# Notebook: a Nanobody Against a Bacterial Toxin

The surface to be covered is one face of a bacterial toxin, mostly helix, where greasy side chains alternate with acidic ones and a few strand and loop residues close the edge. The binder is a nanobody, which reaches this face with its three CDR loops and some framework. Every structure and every binding effect described here is computed from models; nothing was measured.

Target sequence: MYELSLAAAEDIETIFVESIARFGVQQTEVYVEDLQNCLLLLGEHPGMGRIADDIRTDYRAFPHQSHVIYYQEEADRIFVVRVLHKHMDAINTFQLFSGVGPSQAIDI

Starting binder sequence: QVQLQESGGGLVQAGGSLRLSCVASGRISSSDAMVWFRQAPGKERKFVAAIFRLSNNYAESVKGRFTISRDNAKNTVHLQMNSLKPEDTAVYYCHSFVSKTREKYWGKGTQVTVSS

In silico complex, binder last:
């Protein structure tokens, strides 16, 4: 199981909108389905991501396509903090925002 | 019900190569994640590589040396392992995760032993 922060949900919505504009609806649906499957798999096996203590204590990172999923391991799920493009400077991004908003649960 | 059978393990000298296969005896959708894990004696099972519909992912310790691939027509996933090191010695497990039903399938594993 996984839970999205408000920031991560916004990240995914932005990816969706930008992908439709660039690649069309059908290709975007495949990309979003793959991302959802990846998040579900990470929820089952949180250790798949590398330890990302360079960004923040207790963070893990898992690259997926052109993005990196940043998350924390919880007891029986992951908490997805951000989904950022692989070329973004994650350290600066997290420093500028200082944290994440309230969490939003998505149970699929 | 899906059953997974790994093959291709064995004894190899450091620097050598092996190709692992995982054959599913049930129907696996091309959108389902297929994953290789490995477990060294006395250690926890660790992620090696995953294949999704549009992407492949690797543990840092194997990146550049291992390649995961899928042949959906044969319901088979492969792990090409090059430049093998003694640290790669482990039982390698194939794992299938069916996202729609959240069903999880594991193979029985295949032993890989890399001698120096």

Numbering runs sequentially along each chain, so the binder's numbers are not a standard antibody scheme. On the target, helix residues V30, E33, D34, N37, C38, L40, L41, E44 and M48 form the core of the site, with F62, P63 and H64 on strands and H45, R50 and Q65 in loops.

In the starting binder, CDR1 lays V35 on target L41. CDR2 brings F52 to C38, L41 and H64, and pairs R53 with E33. CDR3 sets H95 against H45, F97 against L40, L41 and E44, and K104 in a salt bridge with E44. This design is the first running best.

## 1. Round 1: R102P

The interaction made by the R102P variant is predicted to lose strength against the running best, which stays as it was. R102 is in the binder's CDR3, where it only grazes target M1 and L40. P102 has no steady contact with the target at all. Nearby, binder K104 now leans on E44, while L54 leaves Q65. The likely cost is arginine's positive charge, useful beside an acidic surface.

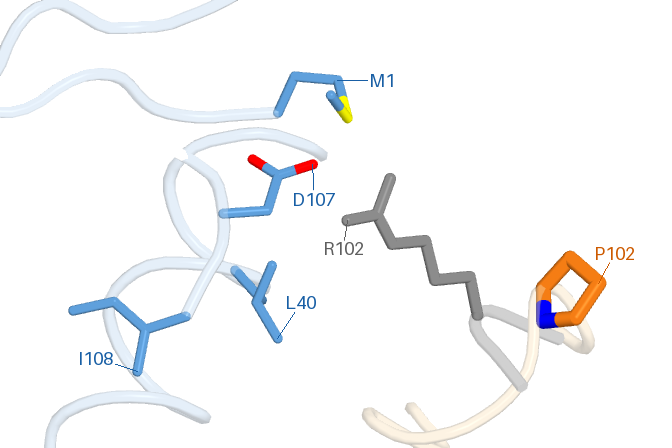
Close-up of R102P, with the old side chain in gray, the new one in orange and target residues M1, L40, D107 and I108 in blue. These views use one predicted model apiece and draw its polar contacts as dashes; the text counts only contacts that most of the models share.

## 2. Round 2: F97R with R102L

If we introduce F97R and R102L, what we will see is looser binding, by prediction, and the running best is kept. Both residues are in CDR3. F97 covers target L40, L41 and E44; R97 keeps L40 and forms a salt bridge with E44, but gives up L41. L102 merely brushes L40, and binder S99 loses its packing against N37. Losing the charge at 102 may again be the cost, though the pair cannot be separated.

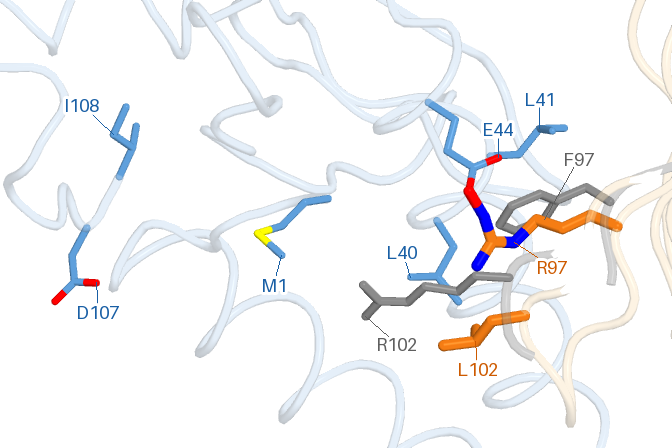
Close-up of F97R and R102L, with target residues including L40, L41 and E44.

## 3. Round 3: F52I

Predicted consequence of F52I: strengthened binding. The swap is carried forward. Position 52 is in CDR2, facing the helix. F52 rests on target C38, L41 and H64, whereas I52 touches N37 and C38. Around it, binder A33 reaches L41, K104 settles on E44, and R53 trades a backbone hydrogen bond to D34 for side-chain packing there. L54 lets go of V30 and Y31. A smaller greasy side chain probably leaves its neighbours more room, since its own contacts do not increase.

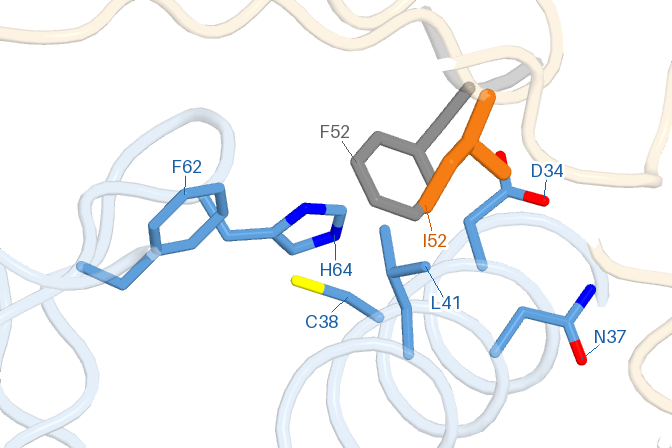
Close-up of F52I, with target residues including N37, C38, L41 and H64.

## 4. Round 4: A33P with S99G

If A33P and S99G are engineered into this binder, the target is predicted to find it a tighter partner, and both swaps join the running best. A33, in CDR1, sits on target L41; P33 covers N37 as well. In CDR3, S99 rests against N37, while G99 only skims N37 and L40. Binder S31 also gains a hydrogen bond and packing with E33, and S55 loses its packing on Q65. Proline's extra nonpolar surface is a plausible reason, but the two swaps arrive together and neither can claim the gain.

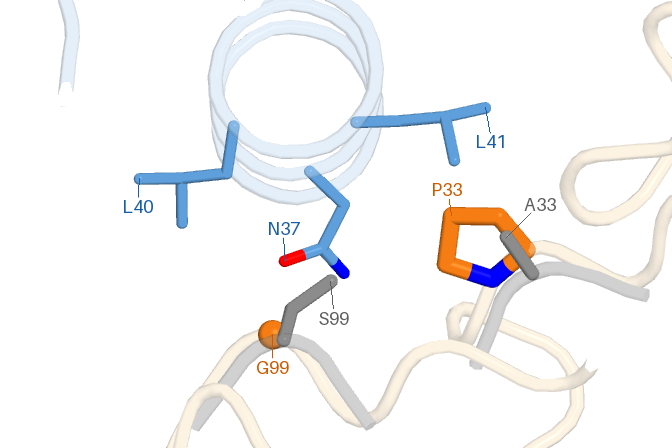
Close-up of A33P and S99G, with target residues N37, L40 and L41.

## 5. Round 5: P33W

The interaction made by the P33W variant is predicted to lose a great deal of strength against the running best, which does not change. In CDR1, P33 touches target N37 and L41. W33 touches those two plus C38 and H64, so its own contacts grow. Its neighbours pay: binder S31 loses its hydrogen bond and packing with E33, and I52 comes away from C38. Tryptophan is probably too bulky for this spot.

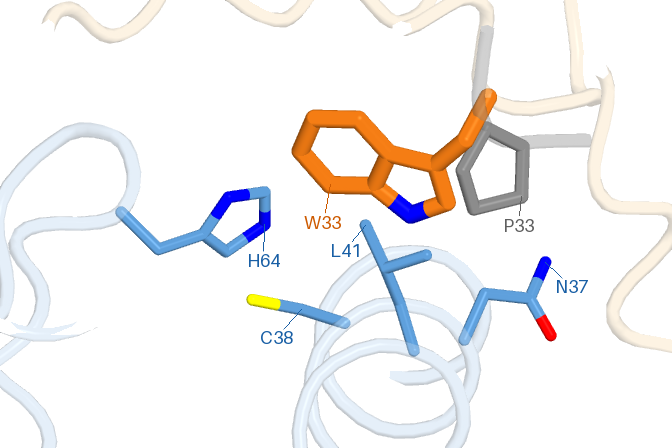
Close-up of P33W, with target residues N37, C38, L41 and H64.

## 6. Round 6: R53S with G99P

If we introduce R53S and G99P, what we will see is steady binding, by prediction; the running best stays in place. R53, in CDR2, forms salt bridges with target E33 and D34 and also covers V30. S53 just brushes D34. In CDR3, P99 now rests on N37, which G99 only skimmed. Binder I52 gains L41, while S31 loses E33 and P33 loses N37. The new nonpolar contacts may offset the lost charge pairs.

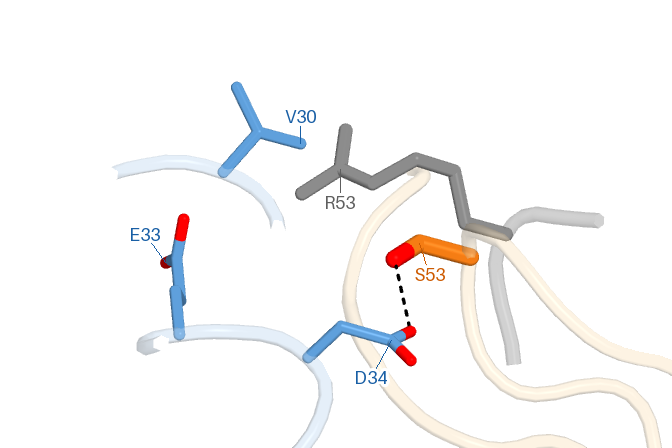
Close-up of R53S, with target residues V30, E33 and D34.

## 7. Round 7: S31T with R53G

Predicted consequence of S31T and R53G: preserved binding, with no change to the running best. In CDR1, S31 holds target E33 with a hydrogen bond and N37 through its backbone; T31 has only a glancing contact with N37. In CDR2, G53 gives up arginine's salt bridges with E33 and D34. Binder I52 moves onto L41, F62 and H64, leaving D34, and P33 loses L41. Wider greasy contact by I52 may compensate for the lost polar ones.

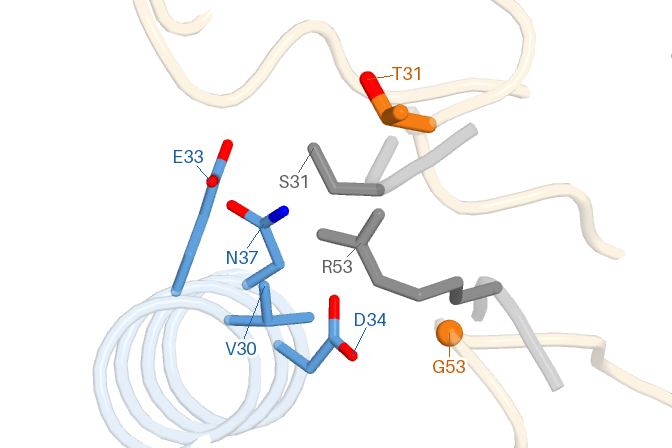
Close-up of S31T and R53G, with target residues V30, E33, D34 and N37.

## 8. Round 8: D32N with R53K

If D32N and R53K are engineered into this binder, the target is predicted to find it a much looser partner, so the running best is retained. D32, in CDR1, scarcely meets target N37, and N32 meets nothing steadily. In CDR2, K53 keeps a positive charge but loses the salt bridges with E33 and D34. Binder S31 also loses E33, and F47 loses F62, while I52 gains L41 and F62. Rounds 6 and 7 lose the same salt bridges without a predicted penalty, so these contacts do not explain so large a drop.

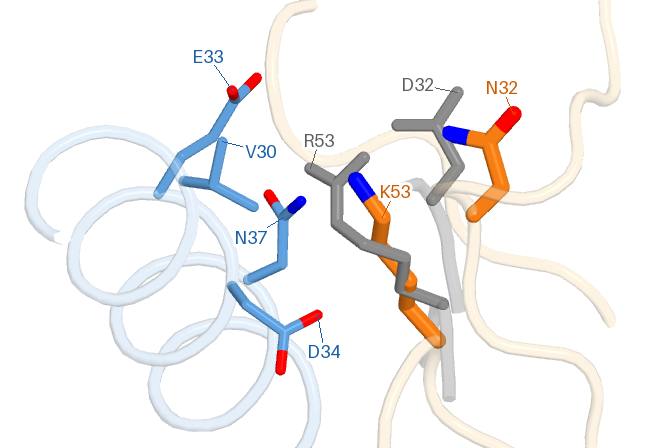
Close-up of D32N and R53K, with target residues V30, E33, D34 and N37.

## 9. Round 9: R53G with H95S

The interaction made by the R53G and H95S variant is predicted to lose much of its strength against the running best, which stands. G53 again drops the CDR2 salt bridges to target E33 and D34. In CDR3, H95 hydrogen-bonds to H45 and lies against it; S95 reaches nothing steadily. Binder F97 also loses L41, while I52 gains L41 and F62 but leaves D34. Since R53G is tolerated alongside S31T in round 7, suspicion leans toward losing histidine's ring, without proof.

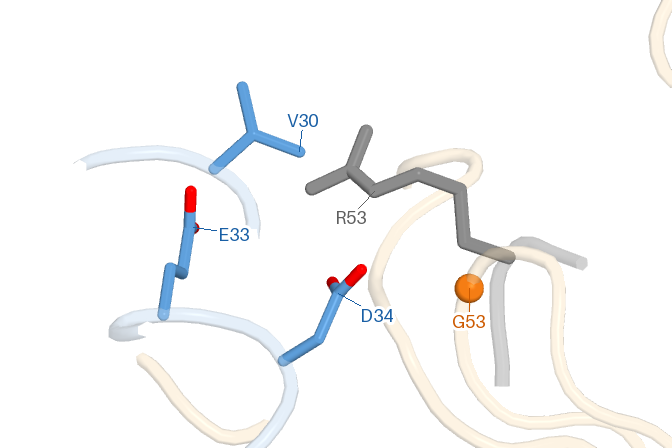
Close-up of R53G, with target residues V30, E33 and D34.

## 10. Round 10: I52M

If we introduce I52M, what we will see is steady binding, by prediction, and the running best remains. In CDR2, I52 rests on target D34 and C38; M52 keeps only C38. Binder R53 gains a backbone hydrogen bond to D34 but loses its packing there, L54 picks up V30 and Y31, and S31 loses E33. Both side chains are greasy and similar in size, which probably explains the even exchange.

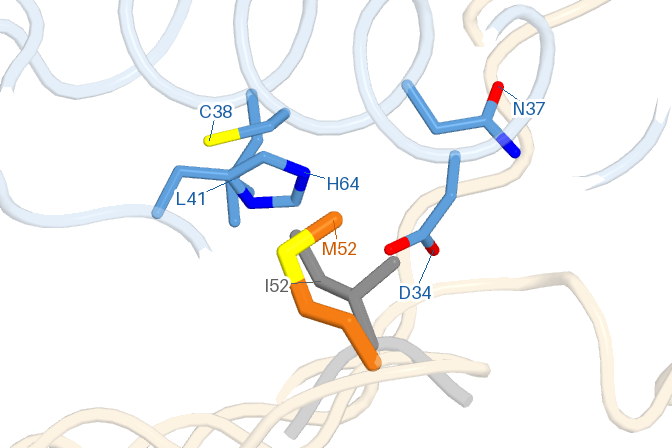
Close-up of I52M, with target residues including D34, C38 and L41.

## 11. Round 11: F97V with G99V

Predicted consequence of F97V and G99V: preserved binding. The running best is not replaced. In CDR3, F97 covers target L40, L41 and E44, whereas V97 has only light contact with the two leucines. V99 settles on N37 and L40, where glycine had little to offer. Binder I52 gains N37 and S55 gains Q65, while S31 loses E33 and P33 loses N37. The greasy surface added at 99 may make up for what is lost at 97.

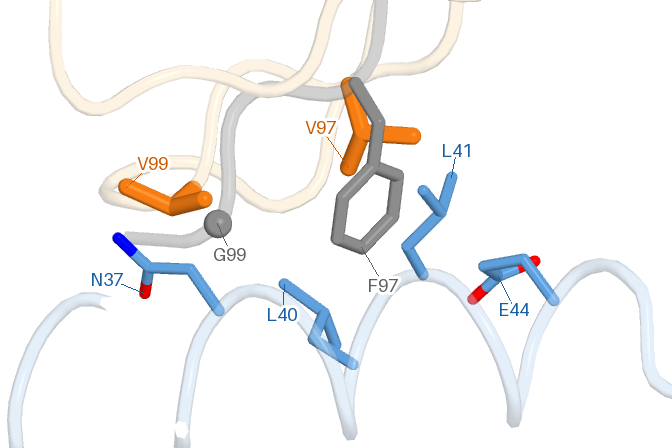
Close-up of F97V and G99V, with target residues N37, L40, L41 and E44.

## 12. Round 12: V35I with H95N

If V35I and H95N are engineered into this binder, the target is predicted to find it a much looser partner, and the running best holds. V35, in CDR1, rests on target L41; H95, in CDR3, hydrogen-bonds to H45 and lies against it. For the variant, the model cannot settle how the binder sits, so no new contacts can be read. Asparagine lacks histidine's ring, a possible cause, but V35I is not cleared.

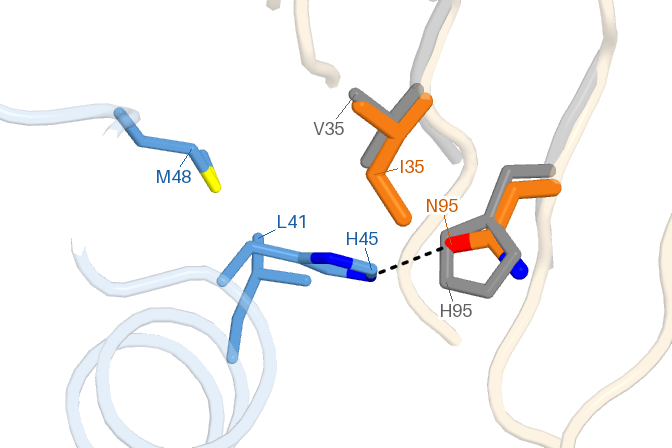
Close-up of V35I and H95N, with target residues L41, H45 and M48.

## 13. Round 13: S55T with F97S

The interaction made by the S55T and F97S variant is predicted to gain strength over the running best, and both swaps are carried forward. In CDR2, S55 hydrogen-bonds to the backbone of target Q65; T55 hydrogen-bonds to Q65 and also packs against it and H64. In CDR3, F97 leaves L40 and L41, and S97 makes a hydrogen bond to E44 instead. Binder R102 now covers L40 and I52 gains N37, while S31 loses its packing on E33 and P33 loses N37. Small polar groups may suit this polar rim, but the gain belongs to the pair.

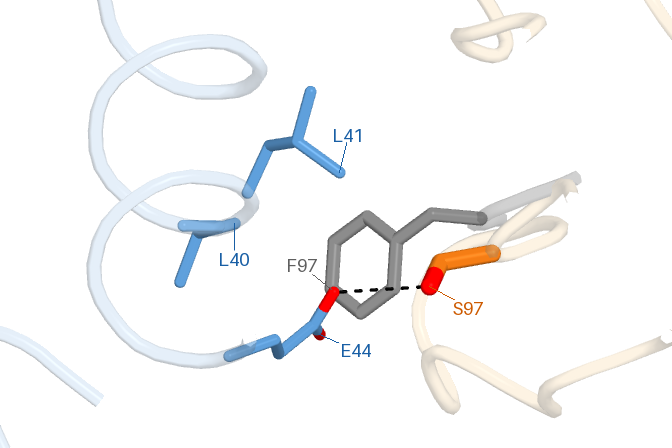
Close-up of F97S, with target residues L40, L41 and E44.

## 14. Round 14: P33N

If we introduce P33N, what we will see is much looser binding, by prediction; the running best is unchanged. In CDR1, N33 still rests on target L41, just as P33 does. The only other recorded difference is that binder I52 leaves D34. A polar amide is a poorer match for leucine than proline is, yet the contacts alone hardly account for a drop this large.

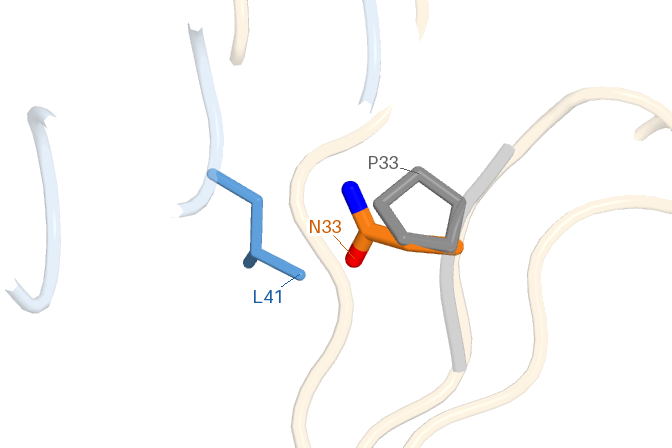
Close-up of P33N, with target residue L41.

## 15. Round 15: T55L with R102N

Predicted consequence of T55L and R102N: severely weakened binding. The running best stays. In CDR2, L55 keeps T55's packing on target H64 and Q65 but loses the hydrogen bond to Q65. In CDR3, R102 covers L40 and forms a salt bridge with E44; N102 holds nothing steadily. Binder S31 regains E33 and P33 regains N37, while I52 loses N37. The lost charge pair with E44 is a likely contributor, though T55L may share the blame.

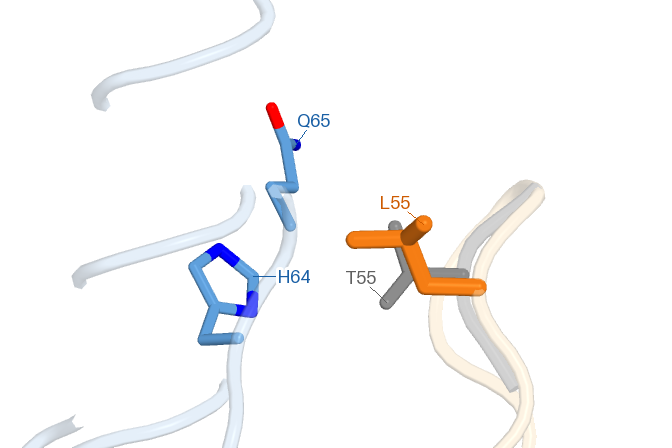
Close-up of T55L, with target residues H64 and Q65.

## 16. Round 16: I52T with K104T

If I52T and K104T are engineered into this binder, the target is predicted to find it a much looser partner, and the running best is kept. In CDR2, I52 covers target D34, N37 and C38; T52 replaces that with one hydrogen bond to D34. In CDR3, K104 packs against E44, which T104 hardly meets. Binder R53 loses its salt bridges with E33 and D34, keeping a backbone hydrogen bond to D34, while P33 gains N37 and L54 gains V30. Lost greasy cover and lost positive charge may both matter.

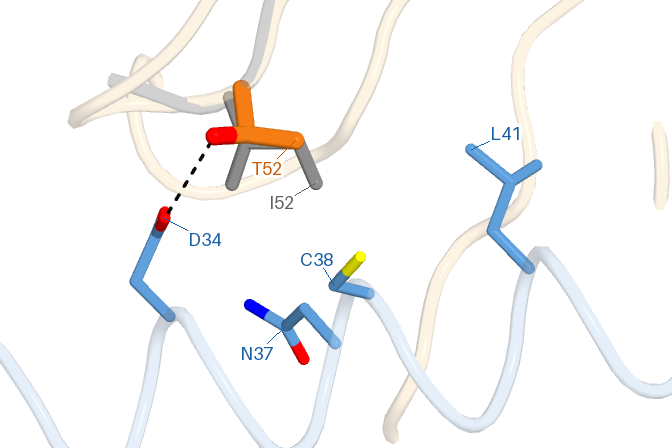
Close-up of I52T, with target residues D34, N37, C38 and L41.

## 17. Round 17: P33L with S97D

The interaction made by the P33L and S97D variant is predicted to lose much of its strength against the running best, which stays put. P33, in CDR1, rests on target L41; S97, in CDR3, hydrogen-bonds to E44. The model gives the variant no dependable placement, so its contacts cannot be compared. Aspartate would bring a negative charge toward the negative E44, a plausible source of repulsion, though P33L may contribute.

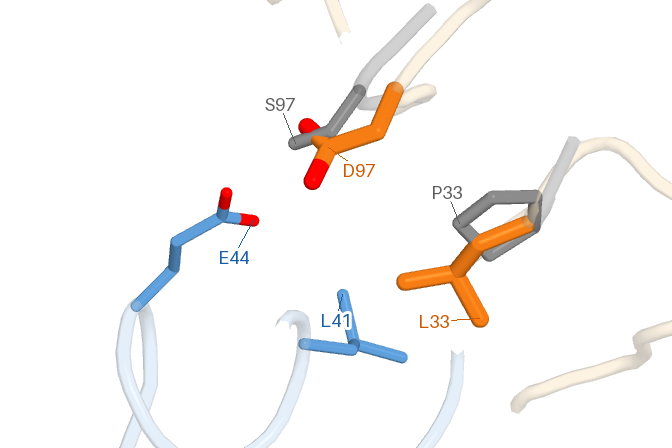
Close-up of P33L and S97D, laid onto the earlier design's pose, with target residues L41 and E44.

## 18. Round 18: R53K with T55S

If we introduce R53K and T55S, what we will see is looser binding, by prediction, and the running best stays. Both positions are in CDR2. K53 only skims target E33 and D34, without arginine's salt bridges or its cover of V30. S55 has slight contact with D34, H64 and Q65, losing threonine's packing and hydrogen bond. Binder L54 gains V30 and D34, while I52 loses D34 and N37. Serine lacks threonine's methyl group, which may explain the thinner packing.

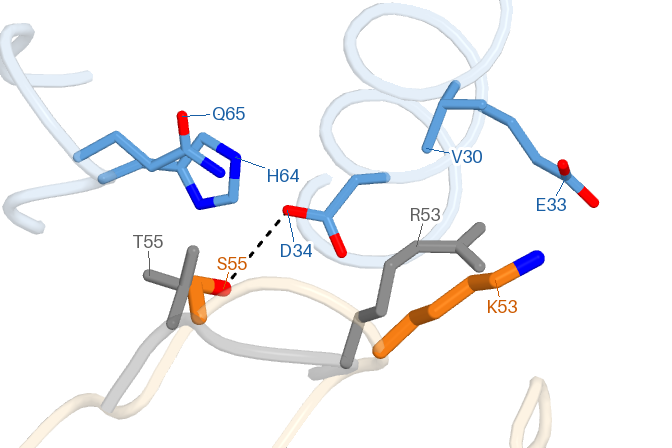
Close-up of R53K and T55S, with target residues V30, E33, D34, H64 and Q65.

## The overall best

The overall best is the running best set in round 13. It carries A33P, F52I, S55T, F97S and S99G, and is predicted to bind far more strongly than the start.

Final binder sequence: QVQLQESGGGLVQAGGSLRLSCVASGRISSSDPMVWFRQAPGKERKFVAAIIRLTNNYAESVKGRFTISRDNAKNTVHLQMNSLKPEDTAVYYCHSSVGKTREKYWGKGTQVTVSS

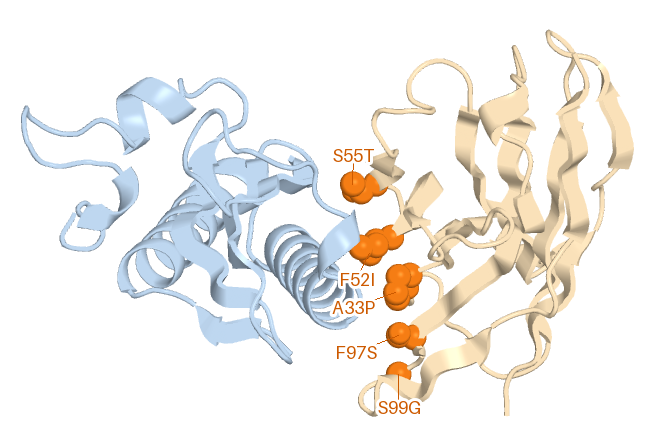
The whole final complex, with the target in pale blue, the binder in pale orange and the side chains that differ from the start as orange spheres.

## What this target wants from a binder

The predictions favor a compact, greasy centre ringed by well-placed polar and positive groups. At binder position 33, over target L41, they favor proline: tryptophan and asparagine each fail alone, and leucine fails alongside S97D. Position 52 wants a medium-sized greasy side chain. Isoleucine improves on phenylalanine, methionine matches it, and threonine fares badly in a pair with K104T.

Facing E44, positive charge is favored at 102, where every replacement tried is predicted to weaken binding, and probably at 104. Position 97 is more permissive: serine belongs to an improved pair and valine to a neutral one, but aspartate is best avoided there. Position 99 also tolerates change, with glycine, proline and valine all appearing in variants that hold or improve.

H95 is worth keeping against target H45, since both variants that lose it drop sharply, though each has a second swap. Threonine at 55 looks best for H64 and Q65, again judged only from pairs. R53 makes attractive salt bridges with E33 and D34, yet serine and glycine can replace it in neutral pairs, so those bridges should not be treated as essential. Lysine there appears only in weakened pairs and is no proven substitute.